# Exploring an antibody interface on a Sphingomonadaceae endonuclease

The surface this antibody Fv covers on its target, an endonuclease from Sphingomonadaceae, has two parts. Helices and strands supply a hydrophobic patch, and beside it runs an acidic, proline-rich stretch near the C-terminus.

Target sequence: MDRQPCVYILASDRNGTIYIGVTSDLMGRLYQHRSGDIPGFTSRHGVTRLVRFELFSEMLDAIAREKQLKNWRRDWKLNLVEQDNPMWDDLAMALGFDPPEPR

Starting design: VH: EVQLLESGGGLVQPGGSLRLSCAASGFPFSIGSMNWVRQAPGKGLEWVSSISSSGGRTYYADSVKGRFTISRDNSKNTLYLQMNSLRAEDTAVYYCAGFDLKSFNAVWGQGTTVTVSS VL: DIQMTQSPSSLSASVGDRVTITCRSSQRVSPALNWYQQKPGKAPKLLIFVANNLASGVPSRFRGSGSETDFTLTISGLQPEDSATYYCQQAYSFPKTFGGGTKVEIK

All structures and binding effects here are model predictions, and none is an experimental finding. Binder residues carry H: for the heavy chain or L: for the light chain, numbered sequentially rather than by an antibody scheme; target residues have no prefix. Each variant is compared with the working design, the best so far, and its replacements carry forward only if it improves on that design.

## Variant 1

In CDR-L3, L:Ala91 rests against the target's helical Ala94. With L:alanine 91 to leucine, is binding tightened or loosened?

Prediction: Tightened, by the look of it.

The leucine meets the same residue and probably fills the space beside that small side chain more fully. It joins the working design.

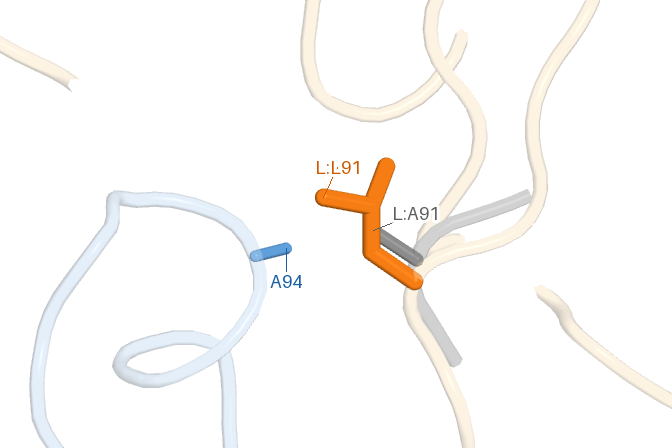
L:alanine 91 to leucine beside Ala94, with the old side chain gray, the new one orange and the target blue. Throughout, dashed lines are the polar contacts of just the one model drawn; a bond that most other predictions lack is treated as absent in the text.

## Variant 2

H:Gly32 in CDR-H1 grazes Gly96, and H:Ser52 in CDR-H2 grazes Asp98. What follows from H:glycine 32 to leucine with H:serine 52 to glycine?

Prediction: Essentially unaltered binding.

The leucine lies against Gly96 and Phe97, while the glycine stays marginal. A gain and a loss may cancel, or neither may matter.

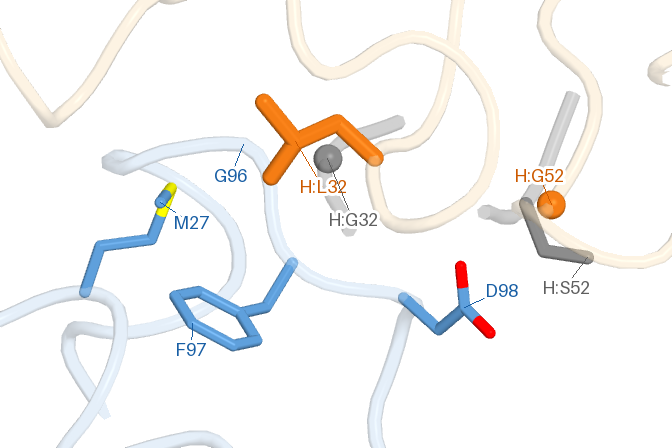
H:glycine 32 to leucine and H:serine 52 to glycine, with Gly96, Phe97 and Asp98.

## Variant 3

H:Ser33 hydrogen-bonds to the Gly96 backbone through both its backbone and its side chain; L:Asn53 in CDR-L2 touches Phe53. Does H:serine 33 to arginine with L:asparagine 53 to threonine weaken the hold?

Prediction: Yes, the hold is greatly reduced.

The model cannot place this variant reliably. Arginine may be too bulky so near the target's backbone, though the threonine could contribute.

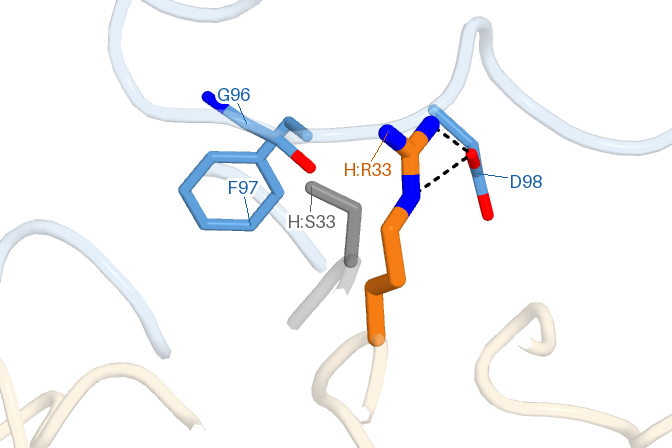
H:serine 33 to arginine, with Gly96, Phe97 and Asp98.

## Variant 4

H:Ser52 only brushes Asp98, as L:Asn34 in CDR-L1 does Ala94. Is H:serine 52 to isoleucine with L:asparagine 34 to histidine likely to hurt the interaction?

Prediction: No, it should help.

The isoleucine settles against Asp98 and Pro99, and the histidine reaches Ala94, hydrogen-bonding to its backbone. The H:Ser33 side chain also switches from Gly96 to Asp98. Either replacement could help by closing a gap, and both are kept.

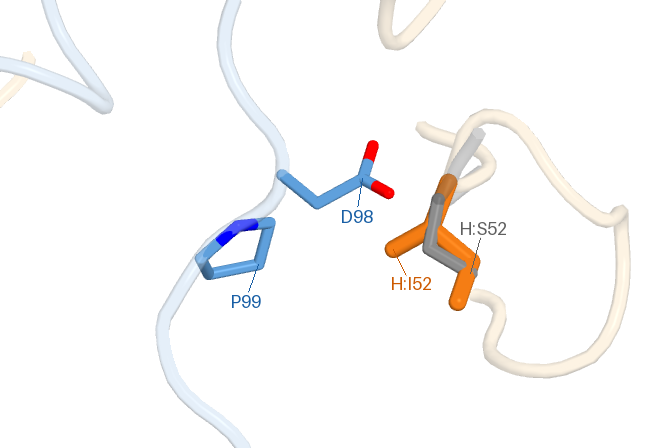
H:serine 52 to isoleucine, with Asp98 and Pro99.

## Variant 5

In CDR-H3, H:Phe104 spans Gln4 and the hydrophobic Leu26, Phe53, Leu55 and Leu95. Does H:phenylalanine 104 to valine tighten or loosen binding?

Prediction: Seemingly neither.

Valine retains only Gln4 and Leu55, and L:Val50 loses Leu95. Partial nonpolar cover apparently suffices, but the phenylalanine stays.

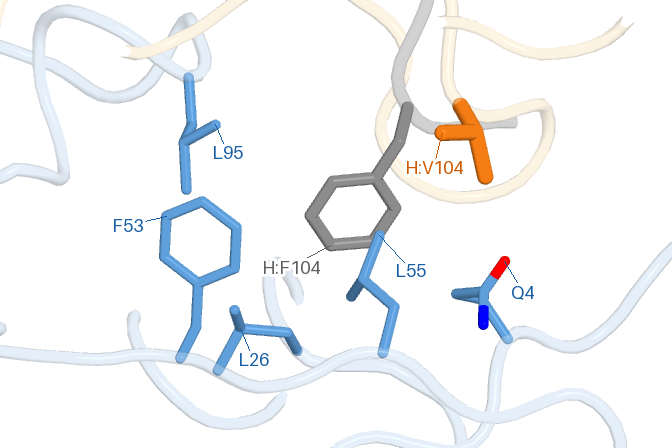
H:phenylalanine 104 to valine, with Gln4, Leu26, Phe53, Leu55 and Leu95.

## Variant 6

At the same hydrophobic patch, what is the consequence of H:phenylalanine 104 to asparagine?

Prediction: Reduced binding.

Asparagine just skims Gln4 and Met27, and neighboring contacts shift, with H:Leu101 leaving Leu95. Since valine is tolerated, polarity seems a likelier problem than size alone.

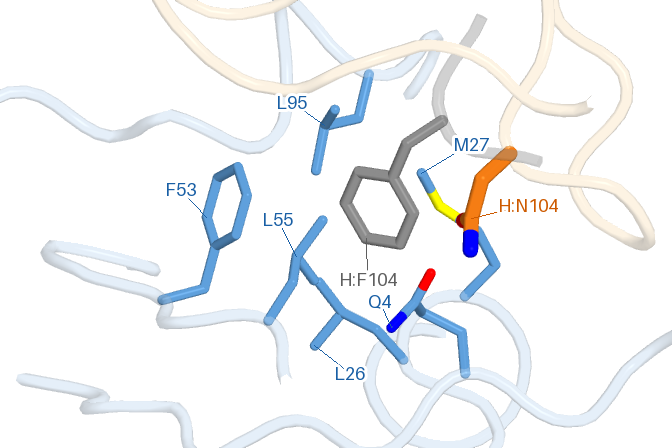
H:phenylalanine 104 to asparagine, with Gln4, Leu26, Met27, Phe53, Leu55 and Leu95.

## Variant 7

H:Arg57 in CDR-H2 hydrogen-bonds to the backbone of Pro99 and Pro100 and lies along Glu101 and Pro102. Does H:arginine 57 to leucine reduce the hold?

Prediction: No, the hold is about the same.

Leucine makes no lasting contact. The arginine's bonds may be worth little because water competes for them near the chain's end.

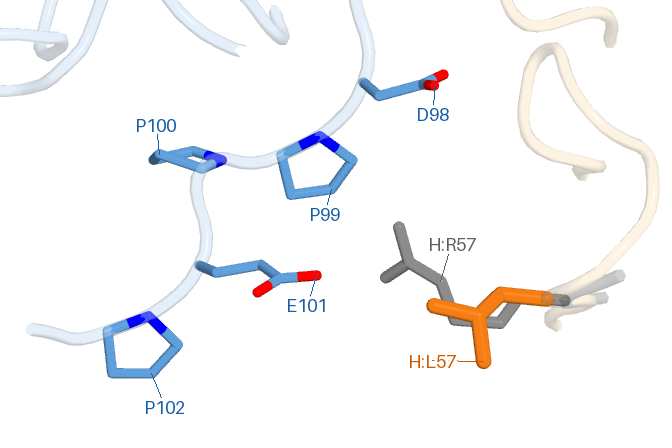
H:arginine 57 to leucine, with the stretch from Asp98 to Pro102.

## Variant 8

H:Ile52 sits against Asp98 and Pro99, with H:Arg57 further along that loop. Would H:isoleucine 52 to arginine with H:arginine 57 to leucine hurt the interaction?

Prediction: Yes, it likely hurts.

H:Arg52 keeps both neighbors and bonds to the Pro99 backbone, while the leucine again finds no partner. Because that leucine is neutral alone, suspicion falls on the new arginine, whose charge may be costly to bury.

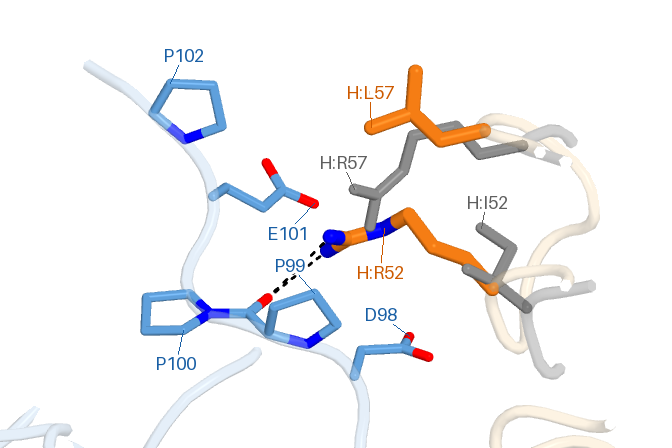
H:isoleucine 52 to arginine and H:arginine 57 to leucine, with Asp98 through Pro102.

## Variant 9

H:Lys102 in CDR-H3 makes glancing contact with Asp2 and Gln4. With H:lysine 102 to serine, is binding tighter or looser?

Prediction: Neither, it appears.

Serine touches the same residues just as lightly, suggesting that the lysine side chain contributes little.

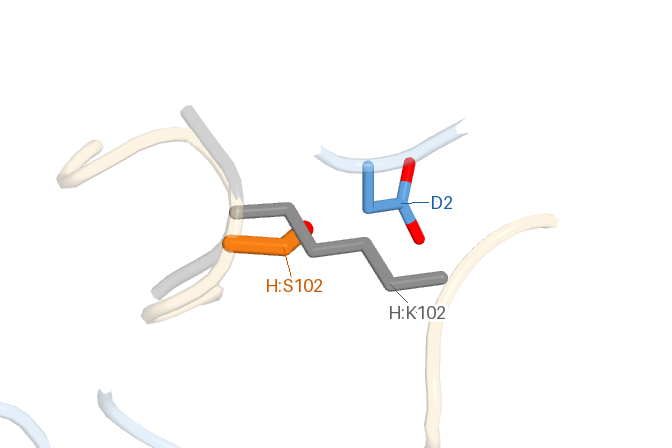
H:lysine 102 to serine, with Asp2.

## Variant 10

L:Pro31 in CDR-L1 contacts Asn85 and Leu91, while L:Ser93 in CDR-L3 brushes Met93. How does binding respond to L:proline 31 to isoleucine with L:serine 93 to glutamate?

Prediction: Enhanced binding.

The isoleucine meets Asp84 and Leu91; the glutamate stays peripheral. L:Ser30 gains a hydrogen bond to Asp89, although L:Glu68 now sits near that like charge. A better-seated CDR-L1 is plausible, but neither replacement is tested alone. Both enter the working design.

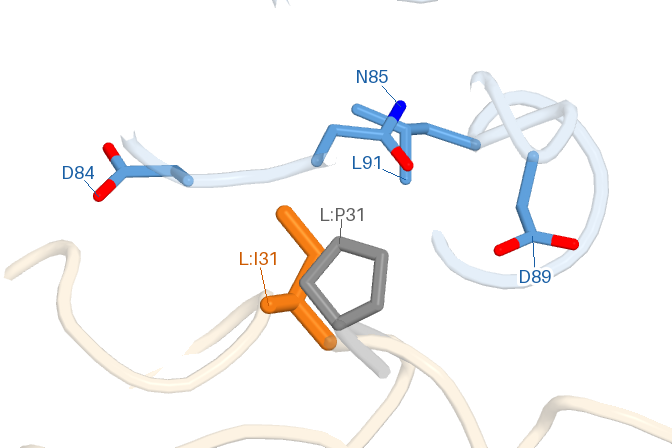
L:proline 31 to isoleucine, with Asp84, Asn85, Asp89 and Leu91.

## Variant 11

H:Ile31 in CDR-H1 touches Met27 and Tyr31. H:Lys102 now shares a backbone hydrogen bond with Gln4 and lies near the positive Arg3. Does H:isoleucine 31 to leucine with H:lysine 102 to serine weaken the hold?

Prediction: No, the hold is largely unaffected.

Leucine keeps only Met27, and serine skims the N-terminal residues. Relief from repulsion may offset the lost contacts, or all may be minor.

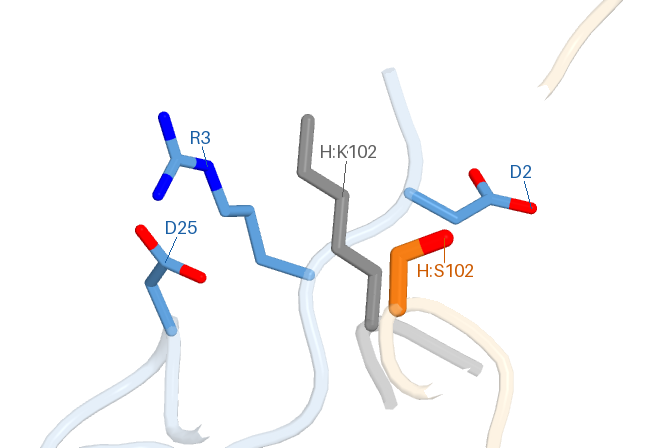
H:lysine 102 to serine, with Asp2, Arg3 and Asp25.

## Variant 12

H:Ser33 bonds to Gly96 and Asp98, and H:Arg57 follows Pro99 through Pro102. Is H:serine 33 to threonine with H:arginine 57 to glutamate likely to hurt?

Prediction: No, the interaction probably stays the same.

Threonine, another small hydroxyl residue, preserves serine's bonds. Glutamate has no stable partner and H:Tyr59 leaves Pro99, again suggesting that this edge matters little.

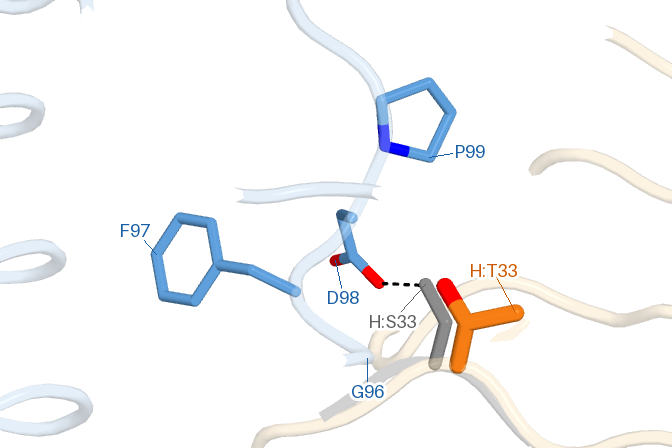
H:serine 33 to threonine, with Gly96 through Pro99.

## Variant 13

H:Lys102 lies by Arg3 and Gln4, and L:Ser30 hydrogen-bonds to Asp89. With H:lysine 102 to leucine and L:serine 30 to lysine, is binding tightened or loosened?

Prediction: Loosened, and by a large margin.

The leucine shifts to Asp25, and the new lysine touches Asp89 without serine's bond. L:Arg28 loses its Asp89 salt bridge and its Met87 contact, and H:Phe104 leaves Leu95. Disruption around Asp89 is a plausible cause, though the leucine may share responsibility.

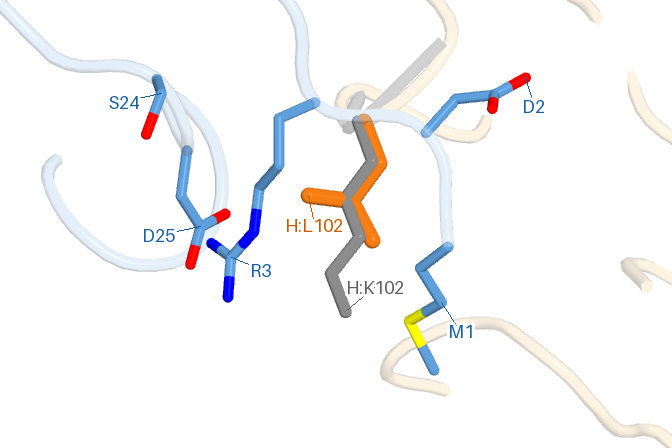
H:lysine 102 to leucine, with Asp2, Arg3 and Asp25.

## Variant 14

H:Phe99 in CDR-H3 rests on Leu95, and L:Phe94 in CDR-L3 on Met93 and Pro99. What comes of H:phenylalanine 99 to isoleucine with L:phenylalanine 94 to leucine?

Prediction: Reduced binding.

The isoleucine touches Leu95 and Gly96, but the leucine loses Met93. Other heavy-chain contacts with Met27, Leu95 and Phe53 also disappear. One or both rings may brace the surrounding interface.

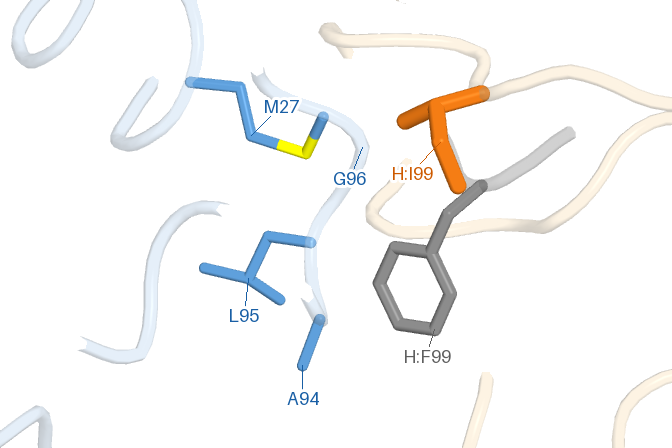
H:phenylalanine 99 to isoleucine, with Met27, Ala94, Leu95 and Gly96.

## Variant 15

H:Pro28 in CDR-H1 has no persistent target contact, while H:Phe104 covers the hydrophobic patch. Does H:proline 28 to valine with H:phenylalanine 104 to tyrosine reduce the hold?

Prediction: No, the hold hardly changes.

The valine also stays clear. Tyrosine keeps Gln4, Leu26 and Leu55 but loses Phe53 and Leu95; its ring presumably still offers enough nonpolar surface.

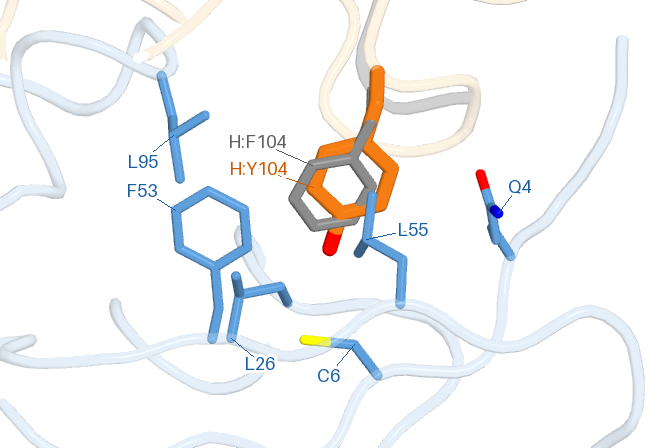
H:phenylalanine 104 to tyrosine, with Gln4, Leu26, Phe53, Leu55 and Leu95.

## Variant 16

H:Leu101 in CDR-H3 nestles among Leu26, Met27 and Leu95, and L:Asn53 touches Phe53. Would H:leucine 101 to phenylalanine with L:asparagine 53 to methionine hurt the interaction?

Prediction: Yes, it probably does.

The phenylalanine loses Leu26, the methionine contacts Leu55 instead of Phe53, and L:Val50 leaves Leu95. Either larger side chain may spoil the fit.

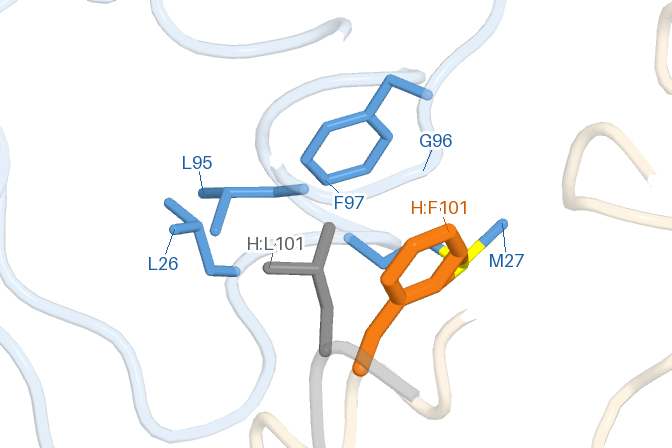
H:leucine 101 to phenylalanine, with Leu26, Met27 and Leu95.

## What this target wants

The best design is variant 10, which carries H:Ile52, L:Ile31, L:His34, L:Leu91 and L:Glu93. It is predicted to bind far better than the start, with a confidently modelled interface.

Final design: VH: EVQLLESGGGLVQPGGSLRLSCAASGFPFSIGSMNWVRQAPGKGLEWVSSIISSGGRTYYADSVKGRFTISRDNSKNTLYLQMNSLRAEDTAVYYCAGFDLKSFNAVWGQGTTVTVSS VL: DIQMTQSPSSLSASVGDRVTITCRSSQRVSIALHWYQQKPGKAPKLLIFVANNLASGVPSRFRGSGSETDFTLTISGLQPEDSATYYCQQLYEFPKTFGGGTKVEIK

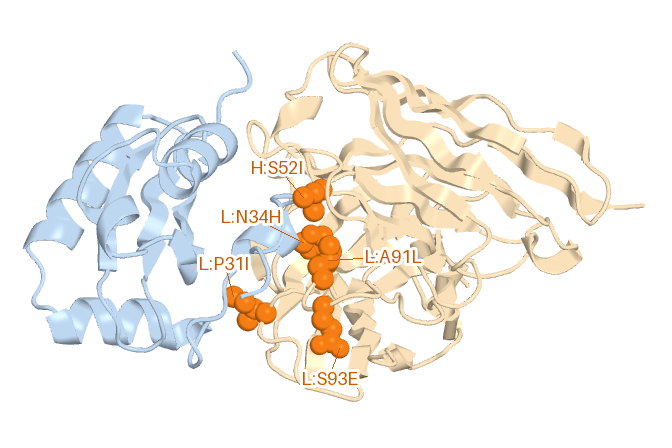
The final complex, with the target pale blue, the binder pale orange and side chains that differ from the start as orange spheres.

The predictions favor well-fitted nonpolar cover over Leu26, Met27, Phe53, Leu55 and Leu95, supplied here by H:Phe99, H:Leu101, H:Phe104, L:Phe49 and L:Val50. H:104 tolerates valine or tyrosine, but not the small, polar asparagine.

Around that center, they favor leucine at L:91 against Ala94. With credit shared among paired replacements, they also favor histidine at L:34 for the Ala94 backbone and isoleucines at H:52 and L:31, against Pro99 and Leu91 respectively. Serine or threonine at H:33 preserves the bonds to Gly96 and Asp98, while L:Arg28 and L:Ser30 suit Asp89. H:57 appears permissive.

The predictions argue against adding positive charge simply because an aspartate is near: variants with arginine at H:33 or H:52, or lysine at L:30, all fare worse. They also discourage shrinking H:Phe99 and L:Phe94 together, or enlarging H:Leu101 and L:Asn53 together.